The target is a MOSC domain-containing protein from Chloroflexota.

Target sequence: MPQIRSLAVNTGKQKEMKYEQKIKLIEHFGIEGDRFSKYNDSRQIMMVDGKLYDLHNLKKGVLRENILIDDLDINSLNEGQIISVNNSIQLKVTLVKDACASISYNDPDVIKKLQGNMYAFVTPLETGYISINDEIEIL

Starting binder sequence: SAIRRQIAEVAQVLEQAQQRVAQGEATPRMFEYIYYLALTLRRLREELAEWESGEISPEDAPWQEPDQ

The structures and binding effects described here all come from computation, and none has been measured.

## Variant 1: T40I and E65D

With T40I and E65D, predicted affinity falls sharply. In the starting binder, Thr40 on helix 2 lies against target Lys38 and Tyr39 and hydrogen-bonds to the Tyr39 backbone, while Glu65 in the C-terminal loop forms a salt bridge with target Lys97. Isoleucine has no hydroxyl and aspartate has less reach, so either could be costly, but the variant cannot be placed reliably enough to tell.

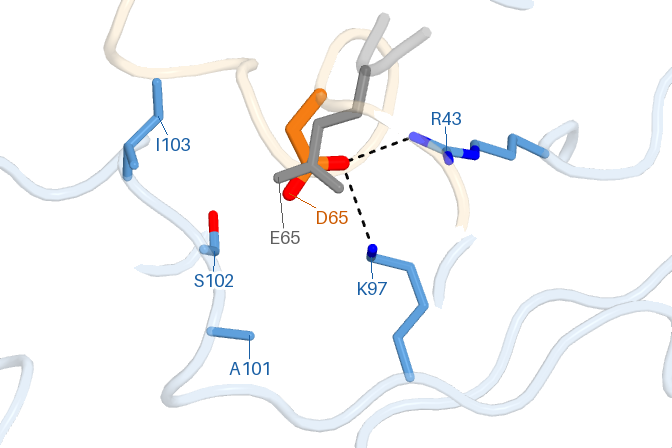
E65D near target Arg43, Lys97 and Ser102, with the old side chain in gray, the new one in orange and target residues in blue. Dashes in these pictures mark polar contacts in a single prediction; the discussion ignores those that don't recur across predictions.

## Variant 2: T40S and W63Y

Predicted affinity rises with T40S and W63Y. Binder Ser40 keeps the contacts threonine made. In the loop, Tyr63 gives up tryptophan's contact with target Arg43 but still sits against Phe36, Met46 and Phe121, adding hydrogen bonds to target Asn66 and the backbone of target Arg64. A ring with a polar tip seems to suit this partly hydrophobic pocket, though serine may contribute too. This becomes the best design so far.

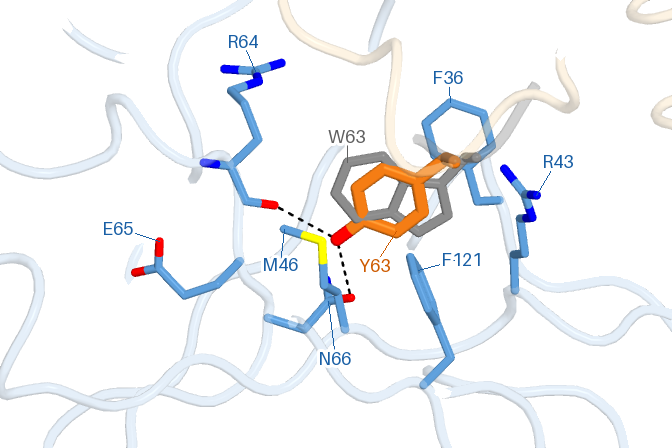
W63Y among target Phe36, Met46, Arg64, Asn66 and Phe121.

## Variant 3: S40G and E50S

S40G and E50S give a much lower predicted affinity. Glycine removes the binder side chain beside target Lys38 and Tyr39 and tends to destabilize helices. Serine at position 50, also on helix 2, cannot replace glutamate's salt bridge to target Arg35. No dependable pose emerges, so both explanations are conjecture.

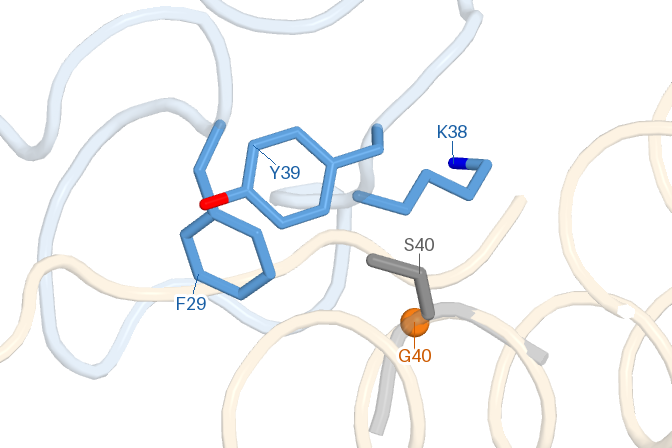
S40G near target Phe29, Lys38 and Tyr39, with the variant superimposed on the earlier design's pose.

## Variant 4: W51F and Q64E

When W51F is paired with Q64E, predicted affinity drops steeply. Neither ring at binder position 51 touches the target consistently. In the loop, Gln64 rested on target Phe36, whereas Glu64 lies against target Lys97, and the binder loses links to target Asn10, Lys13 and Arg35. Leaving Phe36 may unsettle the loop, although an effect of W51F on the binder's fold is also possible.

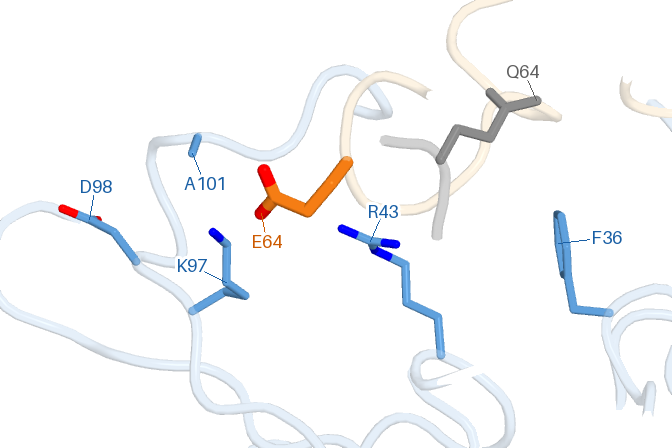
Q64E with target Phe36, Arg43 and Lys97.

## Variant 5: R43H and Q64R

The combination of R43H and Q64R raises predicted affinity. On helix 2, His43 loses arginine's hydrogen bond to the target Asp34 backbone, keeps the one to Ser37, and nestles against Arg35 and Ser37. Binder Arg64 stays on target Phe36, despite the like charge of target Arg35 nearby. Salt bridges also appear from binder Arg29 to target Glu27 and from binder Glu55 to target Lys13. The benefit cannot be assigned to one mutation, and both are carried forward.

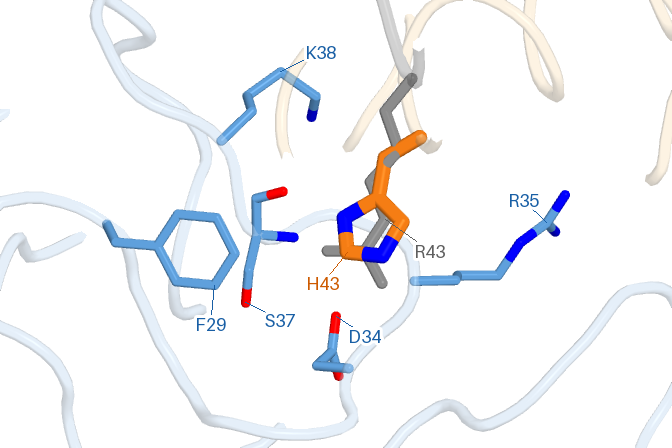
R43H beside target Asp34, Arg35 and Ser37.

## Variant 6: Y33W and L39I

Y33W with L39I leaves predicted affinity about the same. Both sit on helix 2 and keep their partners, target Tyr39 for position 33 and target Phe29 for position 39. These hydrophobic contacts appear to tolerate some change of shape. Neither mutation is kept.

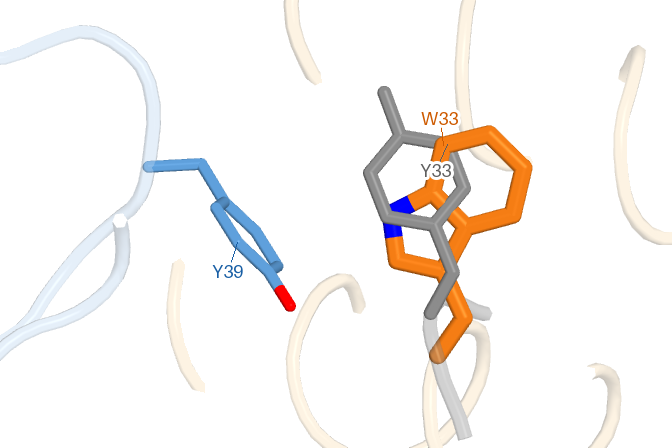
Y33W next to target Tyr39.

## Variant 7: S40T and Y63H

Predicted affinity is lower with S40T and Y63H. Binder Thr40 retains the hydrogen bond to the target Tyr39 backbone. His63 still contacts target Phe36, Met46 and Phe121, but lacks tyrosine's hydrogen bonds to Asn66 and the Arg64 backbone, presumably because it is too short. This supports a role for the tyrosine hydroxyl, but as in variant 2, positions 40 and 63 change together.

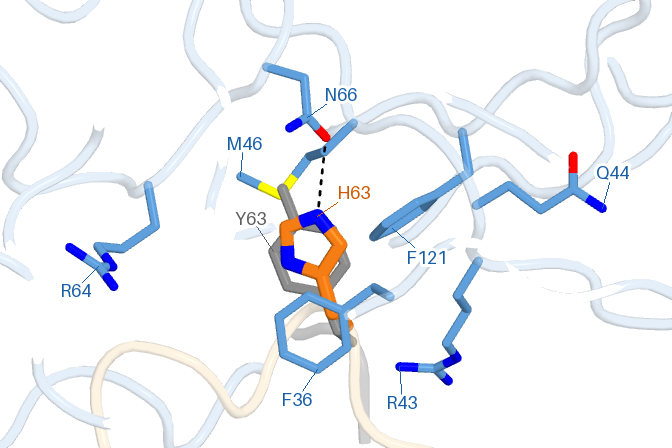
Y63H among target Phe36, Met46, Arg64, Asn66 and Phe121.

## Variant 8: E59D and E65S

With the loop mutations E59D and E65S, predicted affinity rises. Binder Asp59 lies against target Arg64 just as glutamate did. Ser65 gives up the hydrogen bond Glu65 had been making to target Ser102 and only grazes target Arg43. The mutated residues' contacts do not explain the gain, but binder Pro58 now meets target Ser104 and Pro62 meets Met46, hinting at a better-seated loop. This is now the best design so far.

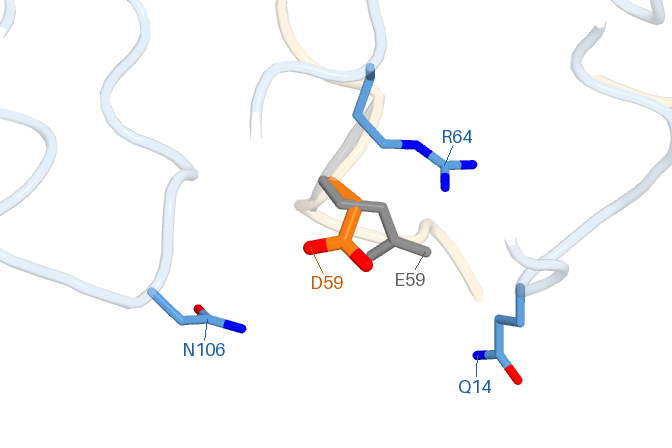
E59D near target Gln14, Arg64 and Asn106.

## Variant 9: L37I and R64S

L37I and R64S bring a large fall in predicted affinity. On helix 2, Ile37 contacts target Tyr39 as leucine did. Binder Ser64 hardly reaches target Phe36, which arginine covered. Losing that packing may outweigh any relief of repulsion from target Arg35, and the β-branched isoleucine may also fit the helix less well.

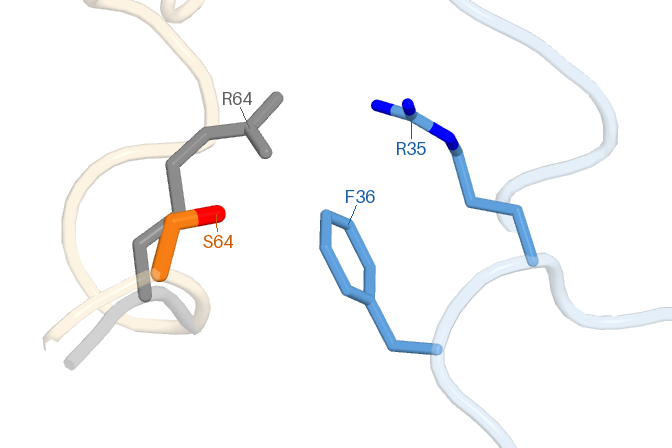
R64S beside target Arg35 and Phe36.

## Variant 10: Q6H and D60V

For Q6H with D60V, predicted affinity is lower. On helix 1, His6 loses glutamine's hydrogen bond to target Asp41. Binder Asp60 had formed salt bridges with target Arg35 and Arg64, hydrogen-bonded to Asn10 and touched Phe36, whereas valine merely brushes Arg35. The pose shifts, and binder Pro58 and Pro62 lose packing. Removing a carboxylate from this basic patch is the likelier cause, though it is not tested alone.

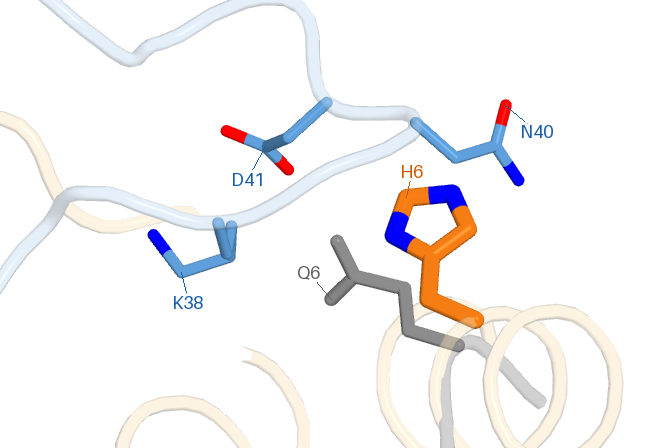
Q6H near target Lys38, Asn40 and Asp41.

## Variant 11: L37V and D59R

Predicted affinity falls a long way with L37V and D59R. Binder Val37 still touches target Tyr39, but Arg59 has almost no contact with target Arg64, where aspartate rested. Binder Pro62 also loses its hold on target Arg43 and Met46. Charge repulsion could be displacing the loop, although this is again a variant with a β-branched residue at 37.

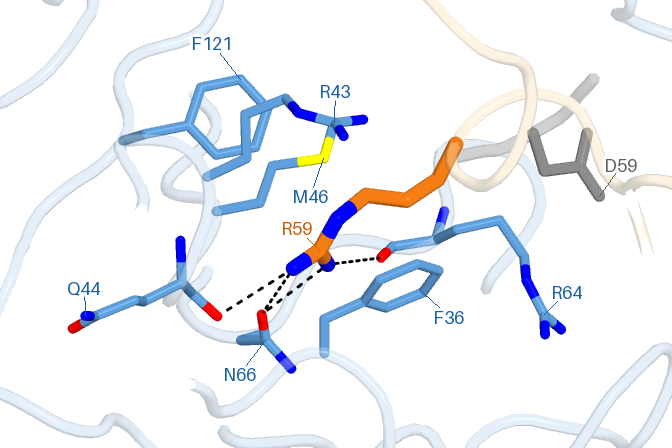
D59R with target Phe36, Arg43, Met46 and Arg64, the old binder superimposed on the new pose.

## Variant 12: S40D and D59E

S40D together with D59E makes predicted affinity far lower. Binder Asp40 keeps the hydrogen bond to the target Tyr39 backbone but packs against Phe29 and Tyr39 instead of Lys38, and binder Tyr33 loses contact with Tyr39. Glu59 gains a salt bridge to target Arg64. Since earlier designs accommodated Glu59, suspicion falls mainly on placing a charge among aromatic rings at position 40.

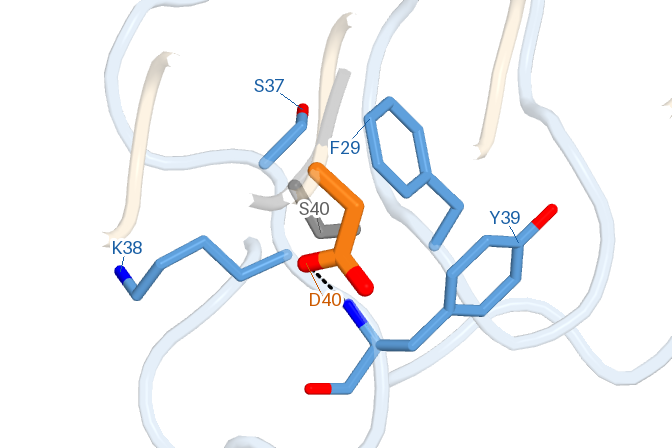
S40D among target Phe29, Lys38 and Tyr39.

## Variant 13: L39Y and R64Q

With L39Y and R64Q, predicted affinity is much lower. The binder's new Tyr39 stays on target Phe29 and adds a hydrogen bond to the Asp34 backbone, while Gln64 stays on target Phe36. However, binder His43 comes away from target Ser37, and Pro62 from Met46. The bulkier ring may disturb the seating of helix 2, and glutamine may support the loop less well than arginine.

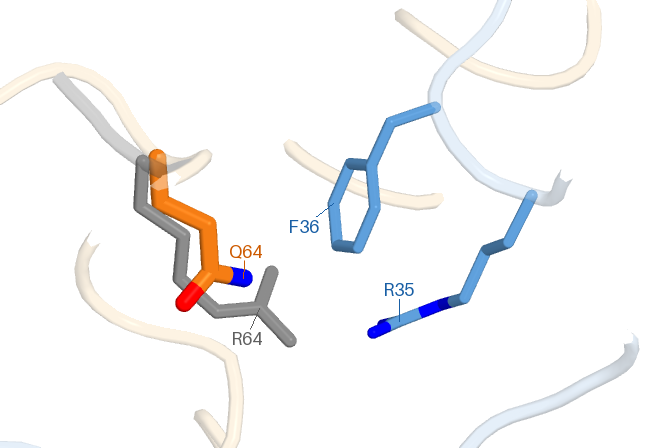
R64Q beside target Arg35 and Phe36.

## Variant 14: V13I and Y36F

Predicted affinity is essentially unchanged by V13I and Y36F. Position 13 on helix 1 remains in marginal contact with target Asn40. On helix 2, Phe36 loses tyrosine's hydrogen bond to target Glu32 but still packs against target Ile26, Phe29 and Tyr39, suggesting that the ring matters more than its hydroxyl. The best design so far stands.

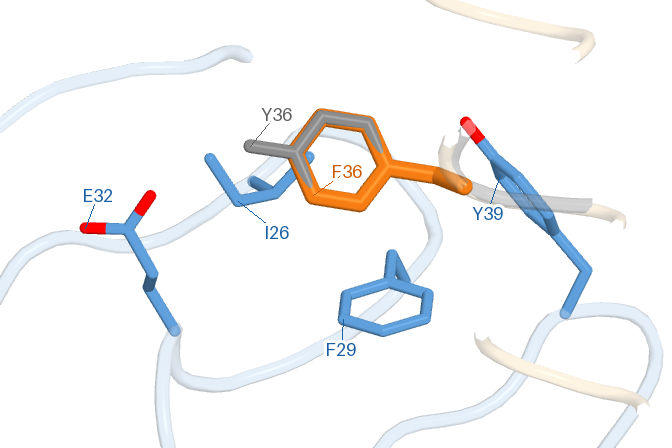
Y36F with target Ile26, Phe29, Glu32 and Tyr39.

## Variant 15: L44W and R64M

L44W and R64M produce no real change in predicted affinity. On helix 2, Trp44 extends leucine's contact with target Lys38 to Asn40 and Asp41 and hydrogen-bonds to the Tyr39 backbone, but the binder's Arg29 salt bridge to target Glu27 disappears. Gains and losses may cancel. Binder Met64 stays on target Phe36, so a positive charge seems dispensable there. Neither mutation is adopted.

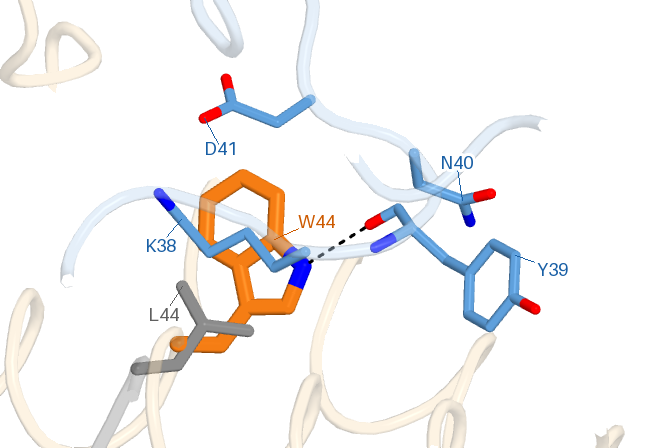
L44W against target Lys38, Tyr39, Asn40 and Asp41.

## Variant 16: Y36R and P62A

Y36R combined with P62A lowers predicted affinity. Binder Arg36 keeps the packing against target Ile26, Phe29 and Tyr39 but not the hydrogen bond to Glu32. In the loop, Ala62 retains target Tyr119, loses proline's contacts with Met46 and Ser102, and trades a backbone hydrogen bond to target Arg43 for one to Lys97. A looser loop and a charge on a hydrophobic patch are both plausible causes.

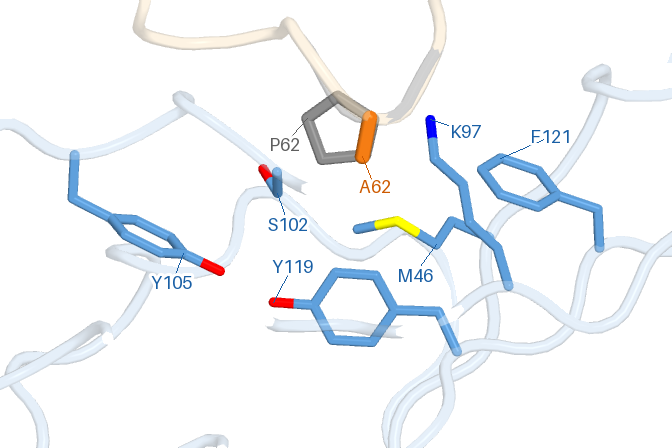
P62A near target Met46, Lys97, Ser102 and Tyr119.

## Variant 17: L39V and R64F

With L39V and R64F, predicted affinity holds about level. Binder Val39 keeps leucine's contact with target Phe29, and Phe64 packs on target Phe36 without arginine's like-charge pairing with Arg35. As with methionine, a large nonpolar side chain seems an adequate substitute at 64. These mutations are not kept.

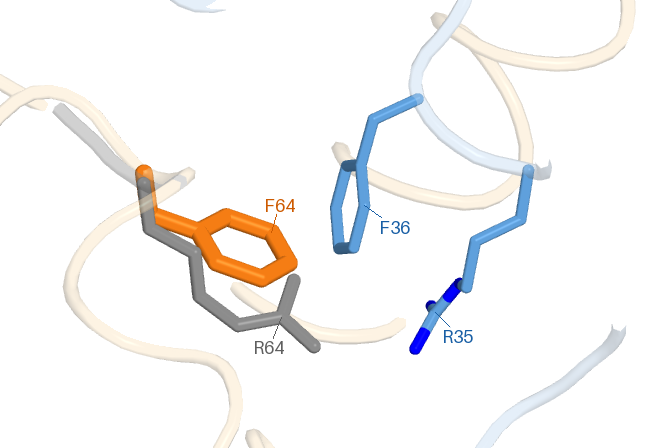
R64F beside target Arg35 and Phe36.

## The final design and what the target wants

The best design overall is variant 8, carrying T40S, R43H, E59D, W63Y, Q64R and E65S. Its predicted affinity is far higher than that of the starting binder, and its interface is modelled with confidence.

Final binder sequence: SAIRRQIAEVAQVLEQAQQRVAQGEATPRMFEYIYYLALSLRHLREELAEWESGEISPDDAPYRSPDQ

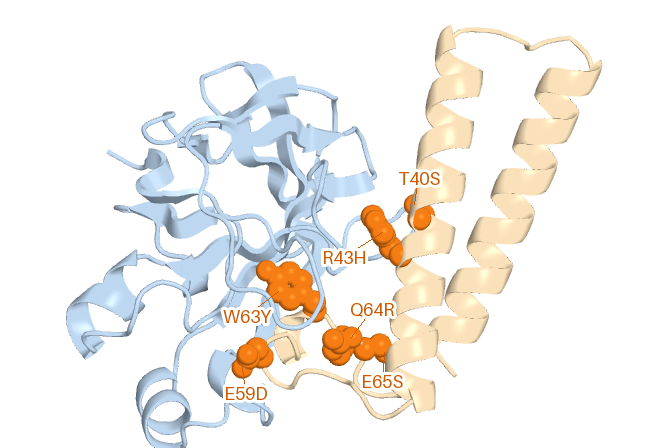
The whole final complex, with the target in pale blue, the binder in pale orange and side chains that differ from the start as orange spheres.

Helix 2 and the C-terminal loop carry most of the interface. Because mutations came in pairs, the preferences at single positions are inferences.

On helix 2, the predictions favor aromatic residues at 33 and 36, leucine at 37 and an aliphatic residue at 39, covering target Ile26, Phe29 and Tyr39. They favor a small hydroxyl side chain, preferably serine, at 40 beside the target Tyr39 backbone, and histidine at 43 against target Arg35 and Ser37.

From the end of that helix into the loop, they favor acidic residues at 50, 55, 59 and 60, facing target Lys13, Arg35 and Arg64. Proline suits position 62, and tyrosine at 63 both packs against target Phe36, Met46 and Phe121 and hydrogen-bonds to Asn66. Position 64 does best with a large side chain on target Phe36, whether arginine, methionine or phenylalanine, while serine suffices at 65.

The predictions argue against β-branching at 37, tyrosine at 39, and glycine, isoleucine or aspartate at 40. They also disfavor arginine at 36 or 59, losing the acid at 60 or the proline at 62, and a small or acidic residue at 64.